# Designing a Minibinder against a Pseudonocardia SRPBCC Protein

The target was an SRPBCC family protein from Pseudonocardia, and the sequence used may represent a single domain of it. The binding site combined the target's N-terminal strand, neighboring parts of its β-sheet and a helical stretch near its C-terminus. All structures and binding changes described here came from computation on predicted interfaces, and none was measured.

Target sequence: MPRLYVSGIVPAPVEEVWAKIRDFNEMPSWHSNVEKSSLDTGVSGAEVGAVRRLVLADGREALERLVALDDGDHTFTYKLIGSPFPGLRRYVATLRLAPVTGSNQTFLEWWSEYDADANDETSLAQTFTGAVYESGIKALQEYFTG

Starting binder, 76 residues: MSDDDRPEVSRLHARRTPDGAMEVEVLARYGDDYQYAKFEVAEGESVTVEVAGLRIDARFVDNILHVFVRLADDDR

Structure prediction before any mutation:
Amino acid sequence: MPRLYVSGIVPAPVEEVWAKIRDFNEMPSWHSNVEKSSLDTGVSGAEVGAVRRLVLADGREALERLVALDDGDHTFTYKLIGSPFPGLRRYVATLRLAPVTGSNQTFLEWWSEYDADANDETSLAQTFTGAVYESGIKALQEYFTG
Amino acid sequence: MSDDDRPEVSRLHARRTPDGAMEVEVLARYGDDYQYAKFEVAEGESVTVEVAGLRIDARFVDNILHVFVRLADDDR
């Protein structure tokens, strides 16, 4: 089962970055490759078990469930339950923020493990690390830089 | 082949070094045994490491670290 990990620095205090990303339904507001997100009626984006329906920039749709949210550790974990990606069977991802000691910056870590057809593993790795993790970090960097 | 007969990543951790590189630490579990890899990736470089039948590809570019861990036999 392959593992992916991407990390980078966001030029803002950890609580400001967390406030931007912690609501599971607010991904379009900070991630350049997500057009829309919706939840079922009456469900909160801070509720473990919430399912978000994403519309991606290319028009494809994904369903993801929030499986853990820890405001103290600035961490959330989610899994893909409805996938538009060929060959993907399981996908669990975690996003974690940590303060950079001695500055007002945030160390953002985003990692996953997944199960997929062998022929699709590398292209899926490139999609998630590039179009999801790196692009999300870069969009947050741009947002907080100005 | 059974899932119990394959190594899995138990822990993947990364940190910045004082010299501006990234240090990557991977703890792999194979049954009840743990195996360990620790290595650095400098800005602009890529590193490939194998531990316990896992292949680890790491790249540190534009102050963003990428790590991809998979079974080594699938790449050969």

In the starting model, the binder's sixth strand paired with the target's N-terminal strand. Binder residues L65, V67 and V69 made backbone hydrogen bonds with target S7, Y5 and R3, respectively. The alternating binder side chains, I64, H66 and F68, reached the target's helical residues, while the binder's first and second strands added contacts with the sheet.

Each round introduced mutations into the baseline, the best design up to that point, and compared the variant against it. Mutation names always refer to binder residues.

## Round 1: N63V+V69D

N63V+V69D was computed to be highly unfavorable, and the baseline was kept. Binder N63, in a loop, had only grazed target S7, G8 and I9. Binder V69, in the sixth strand, had rested against target R3 and paired with its backbone.

The variant had no reliable binding mode. Although aspartate can attract arginine, it is a much poorer strand former than valine and may have disturbed the pairing. The effect of N63V could not be separated out.

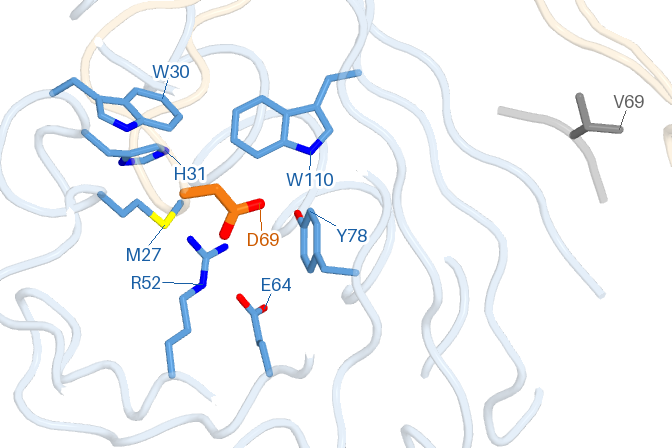
V69D in the variant overlaid on the earlier pose, with the old side chain gray, the new one orange, and target residues including W30, H31 and R52 blue. Here and below, any dashes link polar atoms that lie close in one sampled model; some don't hold up in repeat predictions, and the text doesn't count them.

## Round 2: F68L+R70K

With F68L+R70K, the design came out far behind in the prediction. Both positions lay in the sixth strand. Binder F68 had nestled against target L4, T122 and A125, between the N-terminal strand and the helix. Leucine still reached L4 and A125 but lost T122.

Neither arginine nor lysine at binder position 70 touched the target consistently. Poorer filling by the smaller leucine was therefore a plausible explanation, although the pair did not establish it.

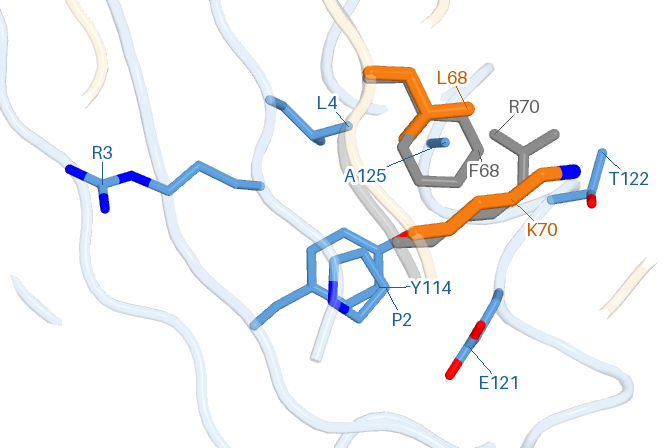
F68L+R70K, shown with target residues including L4, E121, T122 and A125.

## Round 3: H66R+F68D

The H66R+F68D variant was expected to be a much weaker binder. In the baseline, binder H66 lay against target V6, T129 and E134 and hydrogen-bonded to E134. After mutation, the complex could not be modelled with confidence.

Arginine could in principle complement the target glutamate. Aspartate at position 68, however, replaced a large nonpolar ring with a small charged group that is costly to bury. That made F68D the likelier culprit on chemical grounds.

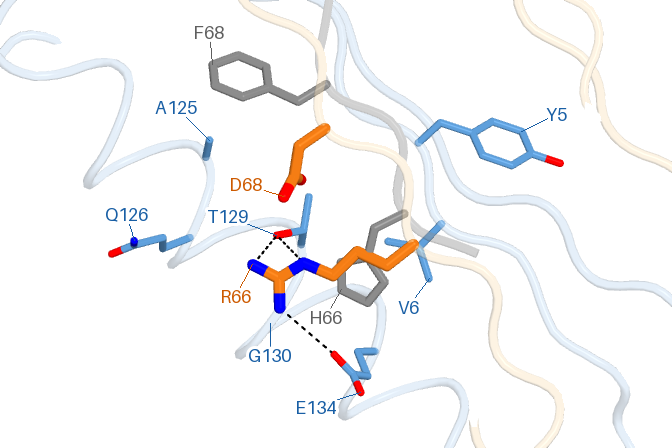
H66R+F68D, with target V6, A125, T129 and E134 among the residues drawn.

## Round 4: R70E

On its own, R70E was computed to be strongly unfavorable. Binder R70 had made no persistent contact with the target, yet reversing its charge left no dependable pose.

Direct contacts did not explain this result. Binder D74 already lay close to the like-charged target E121, so another acid in this region may have added repulsion. An effect on the binder's own fold was also possible.

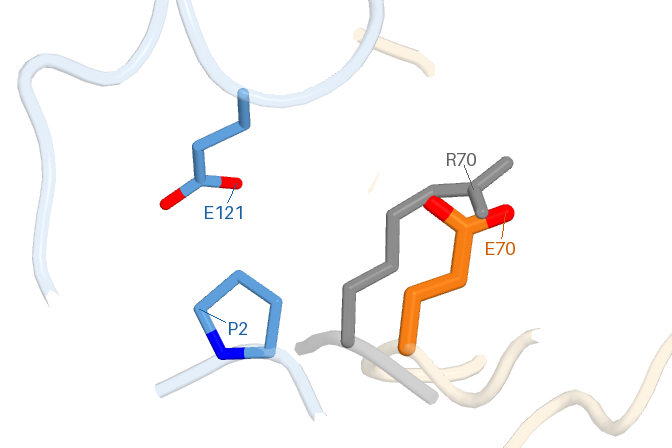
R70E, shown with target P2 and E121.

## Round 5: R16V+L65M

R16V+L65M fell far behind the baseline in the prediction. Binder R16, in the first strand, had leaned on target I9. Binder L65 had contacted target Y5 while pairing with the backbone of S7.

No convincing complex emerged for the variant. Valine lacks the reach of arginine, whose long hydrocarbon segment can cover a nonpolar neighbor, and methionine is more flexible than leucine. Either mutation could have contributed.

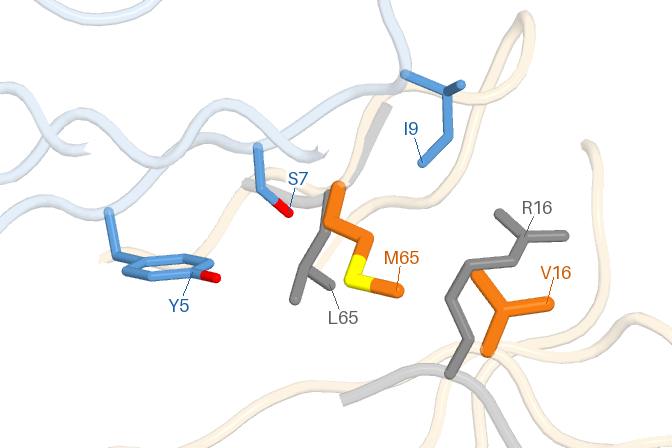
R16V+L65M beside target Y5, S7 and I9.

## Round 6: I64L+F68Y

A much weaker binder was expected from I64L+F68Y. Binder I64 had rested on target E134 and K138 in the helical region, and F68 had occupied its niche by target L4. The variant could not be placed reliably.

Both mutations looked conservative, but leucine gives up the β-branching that suits a strand, and tyrosine adds a hydroxyl that needs room and a hydrogen-bonding partner. Which mattered more remained unresolved.

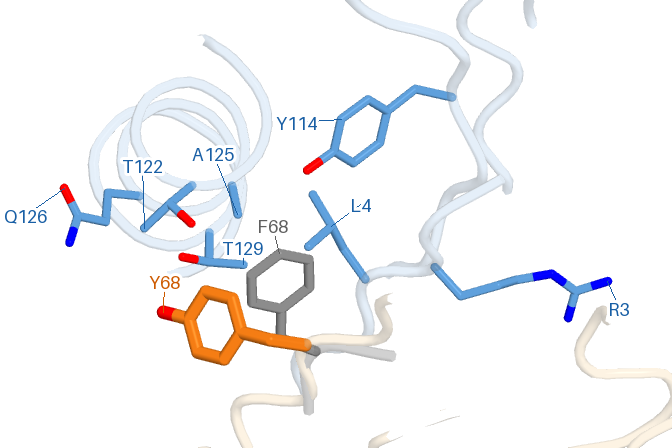
F68Y in the variant overlaid on the earlier pose, near target L4, T122, A125 and Q126.

## Round 7: R16Y

The single mutation R16Y was computed to be very unfavorable. Where the binder's arginine had lain against target I9, tyrosine only brushed it.

A rigid ring may have been unable to follow the path of the flexible arginine chain. Together with round 5, this suggested that a long, adaptable side chain suited position 16, though loss of the positive charge could also have mattered.

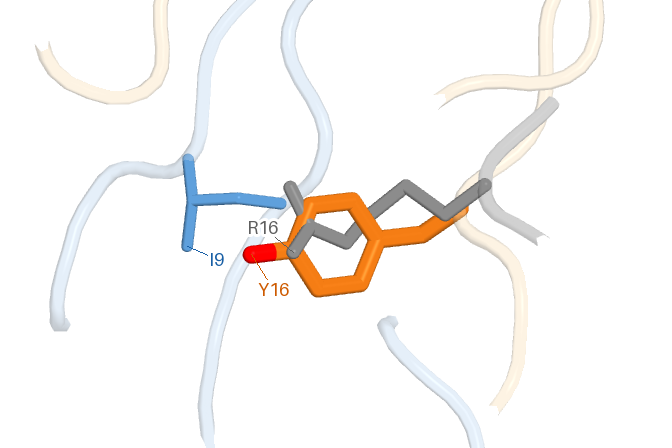
R16Y next to target I9.

## Round 8: A14L+V67M

A14L+V67M came out far behind in the prediction. Binder A14, in the first strand, and V67, in the sixth, had both touched target Y5, and V67 had also paired with its backbone.

The variant docked in a different way. Binder L14 met target I9 and V100 and formed a backbone hydrogen bond with T101, while binder M67 lay against target I9 and F107. Enlarging both side chains may have crowded Y5 enough to displace the original arrangement.

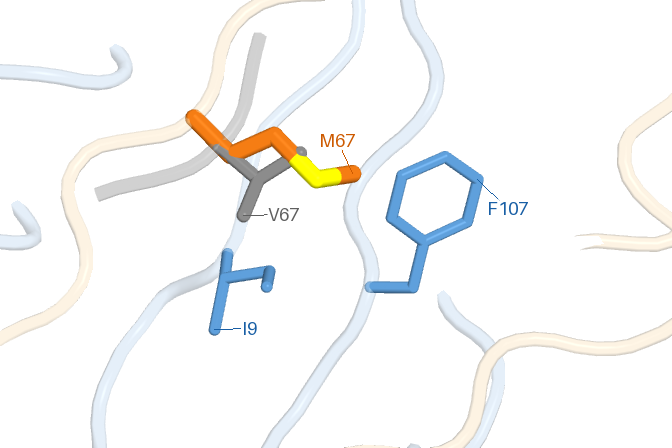
V67M with the old binder overlaid on the new pose, beside target I9 and F107.

## Round 9: A14L

Tested alone, A14L was also expected to give a far weaker binder. The alanine's methyl group had sat against target Y5, and with leucine there the model found no trustworthy pose.

Position 14 probably had little spare room. Since A14L was sufficient for a large predicted loss, round 8 offered no clear verdict on V67M.

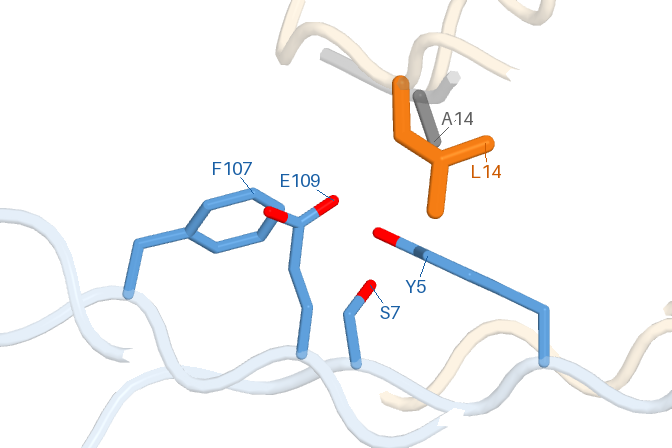
A14L in the variant overlaid on the earlier pose, with target Y5, S7, F107 and E109.

## Round 10: D4P+F68R

For D4P+F68R, the computed effect was severely unfavorable, so the starting design remained the baseline. Binder D4 lay in a loop with no lasting target contact, whereas F68 had been tucked against target L4, T122 and A125.

The variant's placement was uncertain. A charged arginine probably suited that largely nonpolar niche poorly, although an effect of proline on the loop could not be excluded.

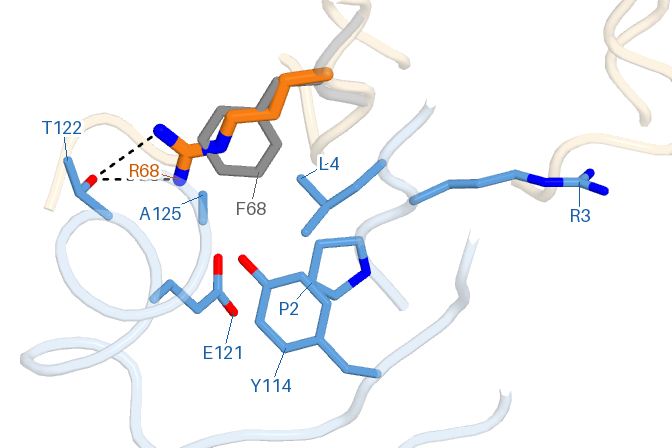
F68R, shown with target residues including L4, Y114, T122 and A125.

## Round 11: E8Q+V67M

E8Q+V67M came out ahead in the prediction and became the new baseline. Binder M67 kept both the backbone pairing and the side-chain contact that valine had made with target Y5. Position 8, in the first strand, had no regular target contact before or after, and binder L12 lost its contact with Y5.

The contacts did not clearly account for the gain. With A14 still small, methionine may have fitted more closely around the tyrosine ring. Alternatively, removing a negative charge at position 8 may have helped indirectly.

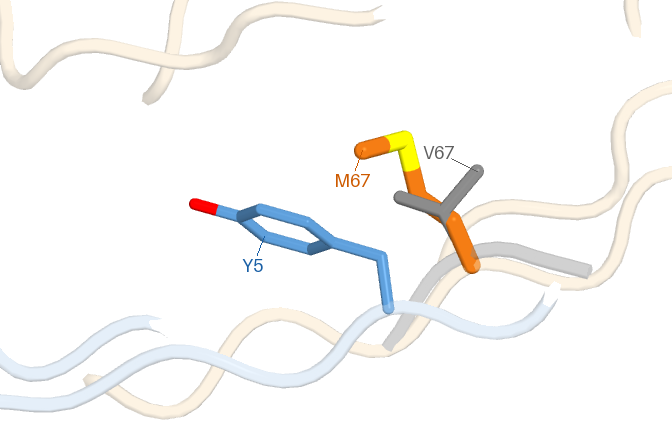
V67M beside target Y5.

## Round 12: F68D

Introduced into the new baseline, F68D was computed to be highly unfavorable and was discarded. The binder's phenylalanine had still contacted target L4, T122 and A125, but the aspartate variant had no credible pose.

This round isolated position 68. Losing the ring's nonpolar surface and introducing a charge probably both carried a cost. The result also suggested that F68D alone could have explained round 3.

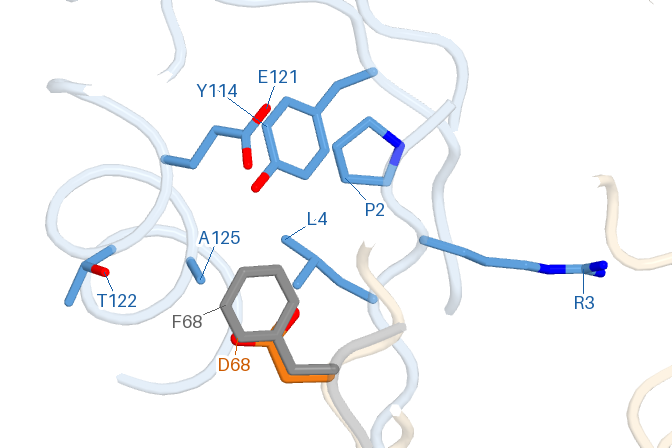
F68D among target residues including L4, E121, T122 and A125.

## Round 13: L65F+H66R

The L65F+H66R variant was expected to be a stronger binder, and both mutations were carried forward. Like leucine before it, binder F65 contacted target Y5 and paired with the backbone of S7, but it offered a broader, aromatic surface.

Binder R66 kept the contact with target V6. It also hydrogen-bonded to T129 and formed a salt bridge with E134, where histidine had made a hydrogen bond. Arginine's length and charge appeared to suit this polar part of the helix, though the credit could not be divided between the mutations.

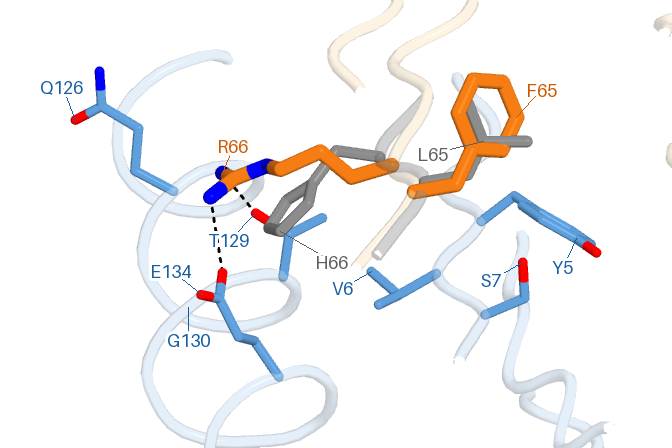
L65F+H66R, with target Y5, V6, S7, T129 and E134 among the residues shown.

## Round 14: L12W

L12W was computed to be favorable and joined the baseline. Binder L12, in the first strand, had by now no stable contact with the target. Tryptophan reached target R3, Y5 and W111.

The large indole ring probably bridged a gap that leucine left open, meeting aromatic neighbors and an arginine side chain. Because it was the only mutation, the predicted gain could be assigned to it. The contrast with A14L showed how differently nearby positions on one strand could respond to added bulk.

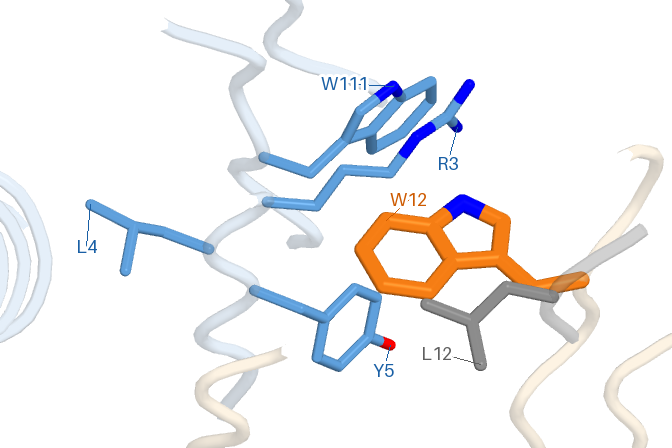
L12W with target R3, L4, Y5 and W111.

## Round 15: R6F

R6F came out about level with the baseline in the prediction and was not adopted. Binder R6, in a loop, had only skimmed target M1, and phenylalanine made no consistent contact. At this peripheral position, an aromatic ring apparently had no useful surface to cover.

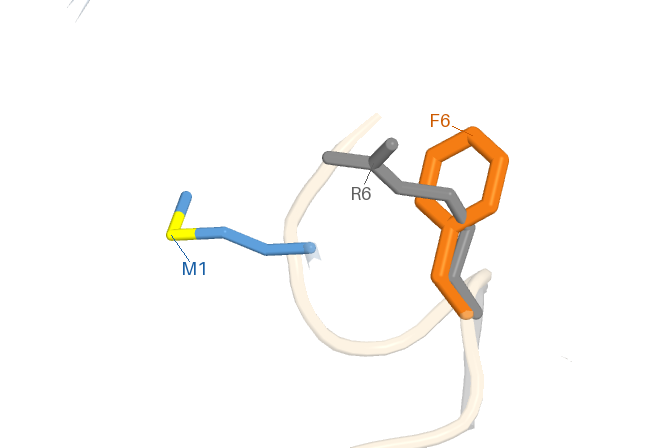
R6F near target M1.

## Round 16: M22Q+F68M

With M22Q+F68M, a weaker binder was expected, and the baseline stood. Binder M22, in the second strand, had lain on target F107, whereas glutamine hydrogen-bonded to target S7. Binder M68 retained target L4 and A125 but lost T122, as leucine had in round 2.

Elsewhere, binder N63 gained a hydrogen bond to the backbone of target I9, but binder R16 lost target F107 and binder R66 lost its bond to target T129. The new polar contacts seemingly did not make up for these losses. Neither mutation could be blamed alone.

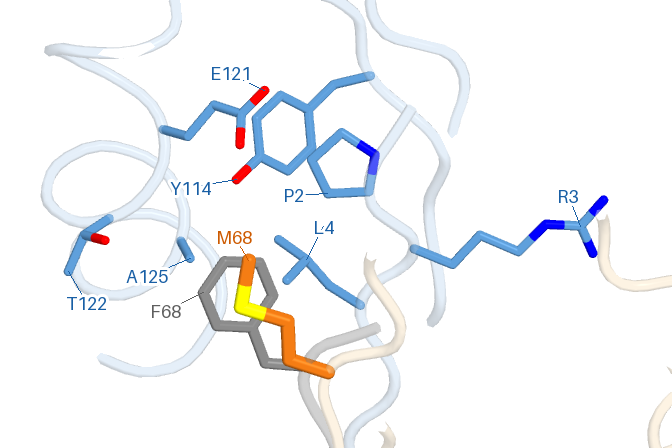
F68M, shown with target residues including L4, T122 and A125.

## Round 17: V9E

V9E was computed to be roughly neutral and was not retained. Binder V9, in the first strand, had touched target R3 and hydrogen-bonded to it through the backbone. Glutamate formed no steady contact, despite its complementary charge.

Instead, binder S10 took up hydrogen bonding with target R3, while binder W12 lost its contact with target W111. These gains and losses may have roughly cancelled.

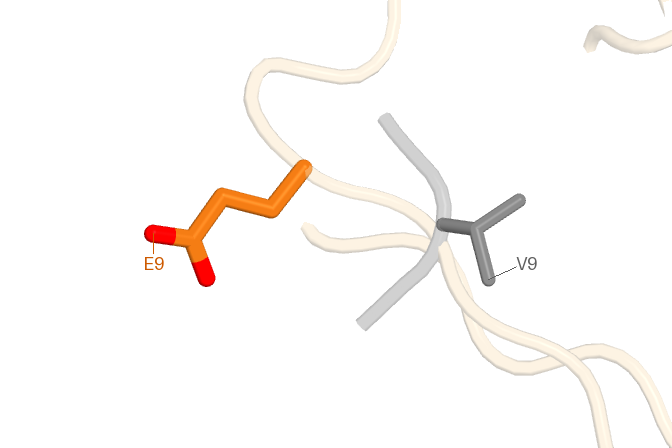
V9E with the old binder overlaid on the new pose, where no target residue was near enough to draw.

## The final design

The best design was the baseline established in round 14, carrying E8Q+L12W+L65F+H66R+V67M. It came out far ahead of the starting binder in the prediction, and its interface was modelled with confidence.

Final sequence: MSDDDRPQVSRWHARRTPDGAMEVEVLARYGDDYQYAKFEVAEGESVTVEVAGLRIDARFVDNIFRMFVRLADDDR

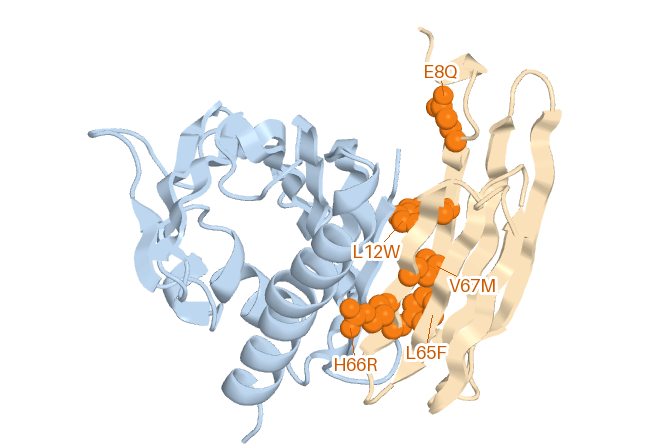
The final complex, with the target pale blue, the binder pale orange and the side chains that differ from the start shown as orange spheres.

## What the target wanted from a binder

The predictions favored a binder strand paired through positions 65, 67 and 69 with target S7, Y5 and R3. Around target Y5, they favored large nonpolar side chains at binder W12, F65 and M67, with a small alanine at 14. Of the retained mutations, only L12W was shown to help by itself. Binder R16 and M22 covered the nearby nonpolar patch of target I9 and F107, and V9 and V69 lay against target R3.

On the helical side, the predictions favored phenylalanine at binder position 68, against target L4, T122 and A125. Every variant replacing it fell behind, although only aspartate was tested alone. Binder I64 supplied contact with target E134 and I137. A long, polar arginine suited position 66, where the final model kept the hydrogen bond to target T129 but did not show the salt bridge to E134.

The clearest things to avoid, according to the predictions, were added bulk at binder position 14, tyrosine at 16, and an acidic side chain at 68 or 70. Aspartate at 69 was also suspect, while the mutations tried at 6 and 9 made little computed difference.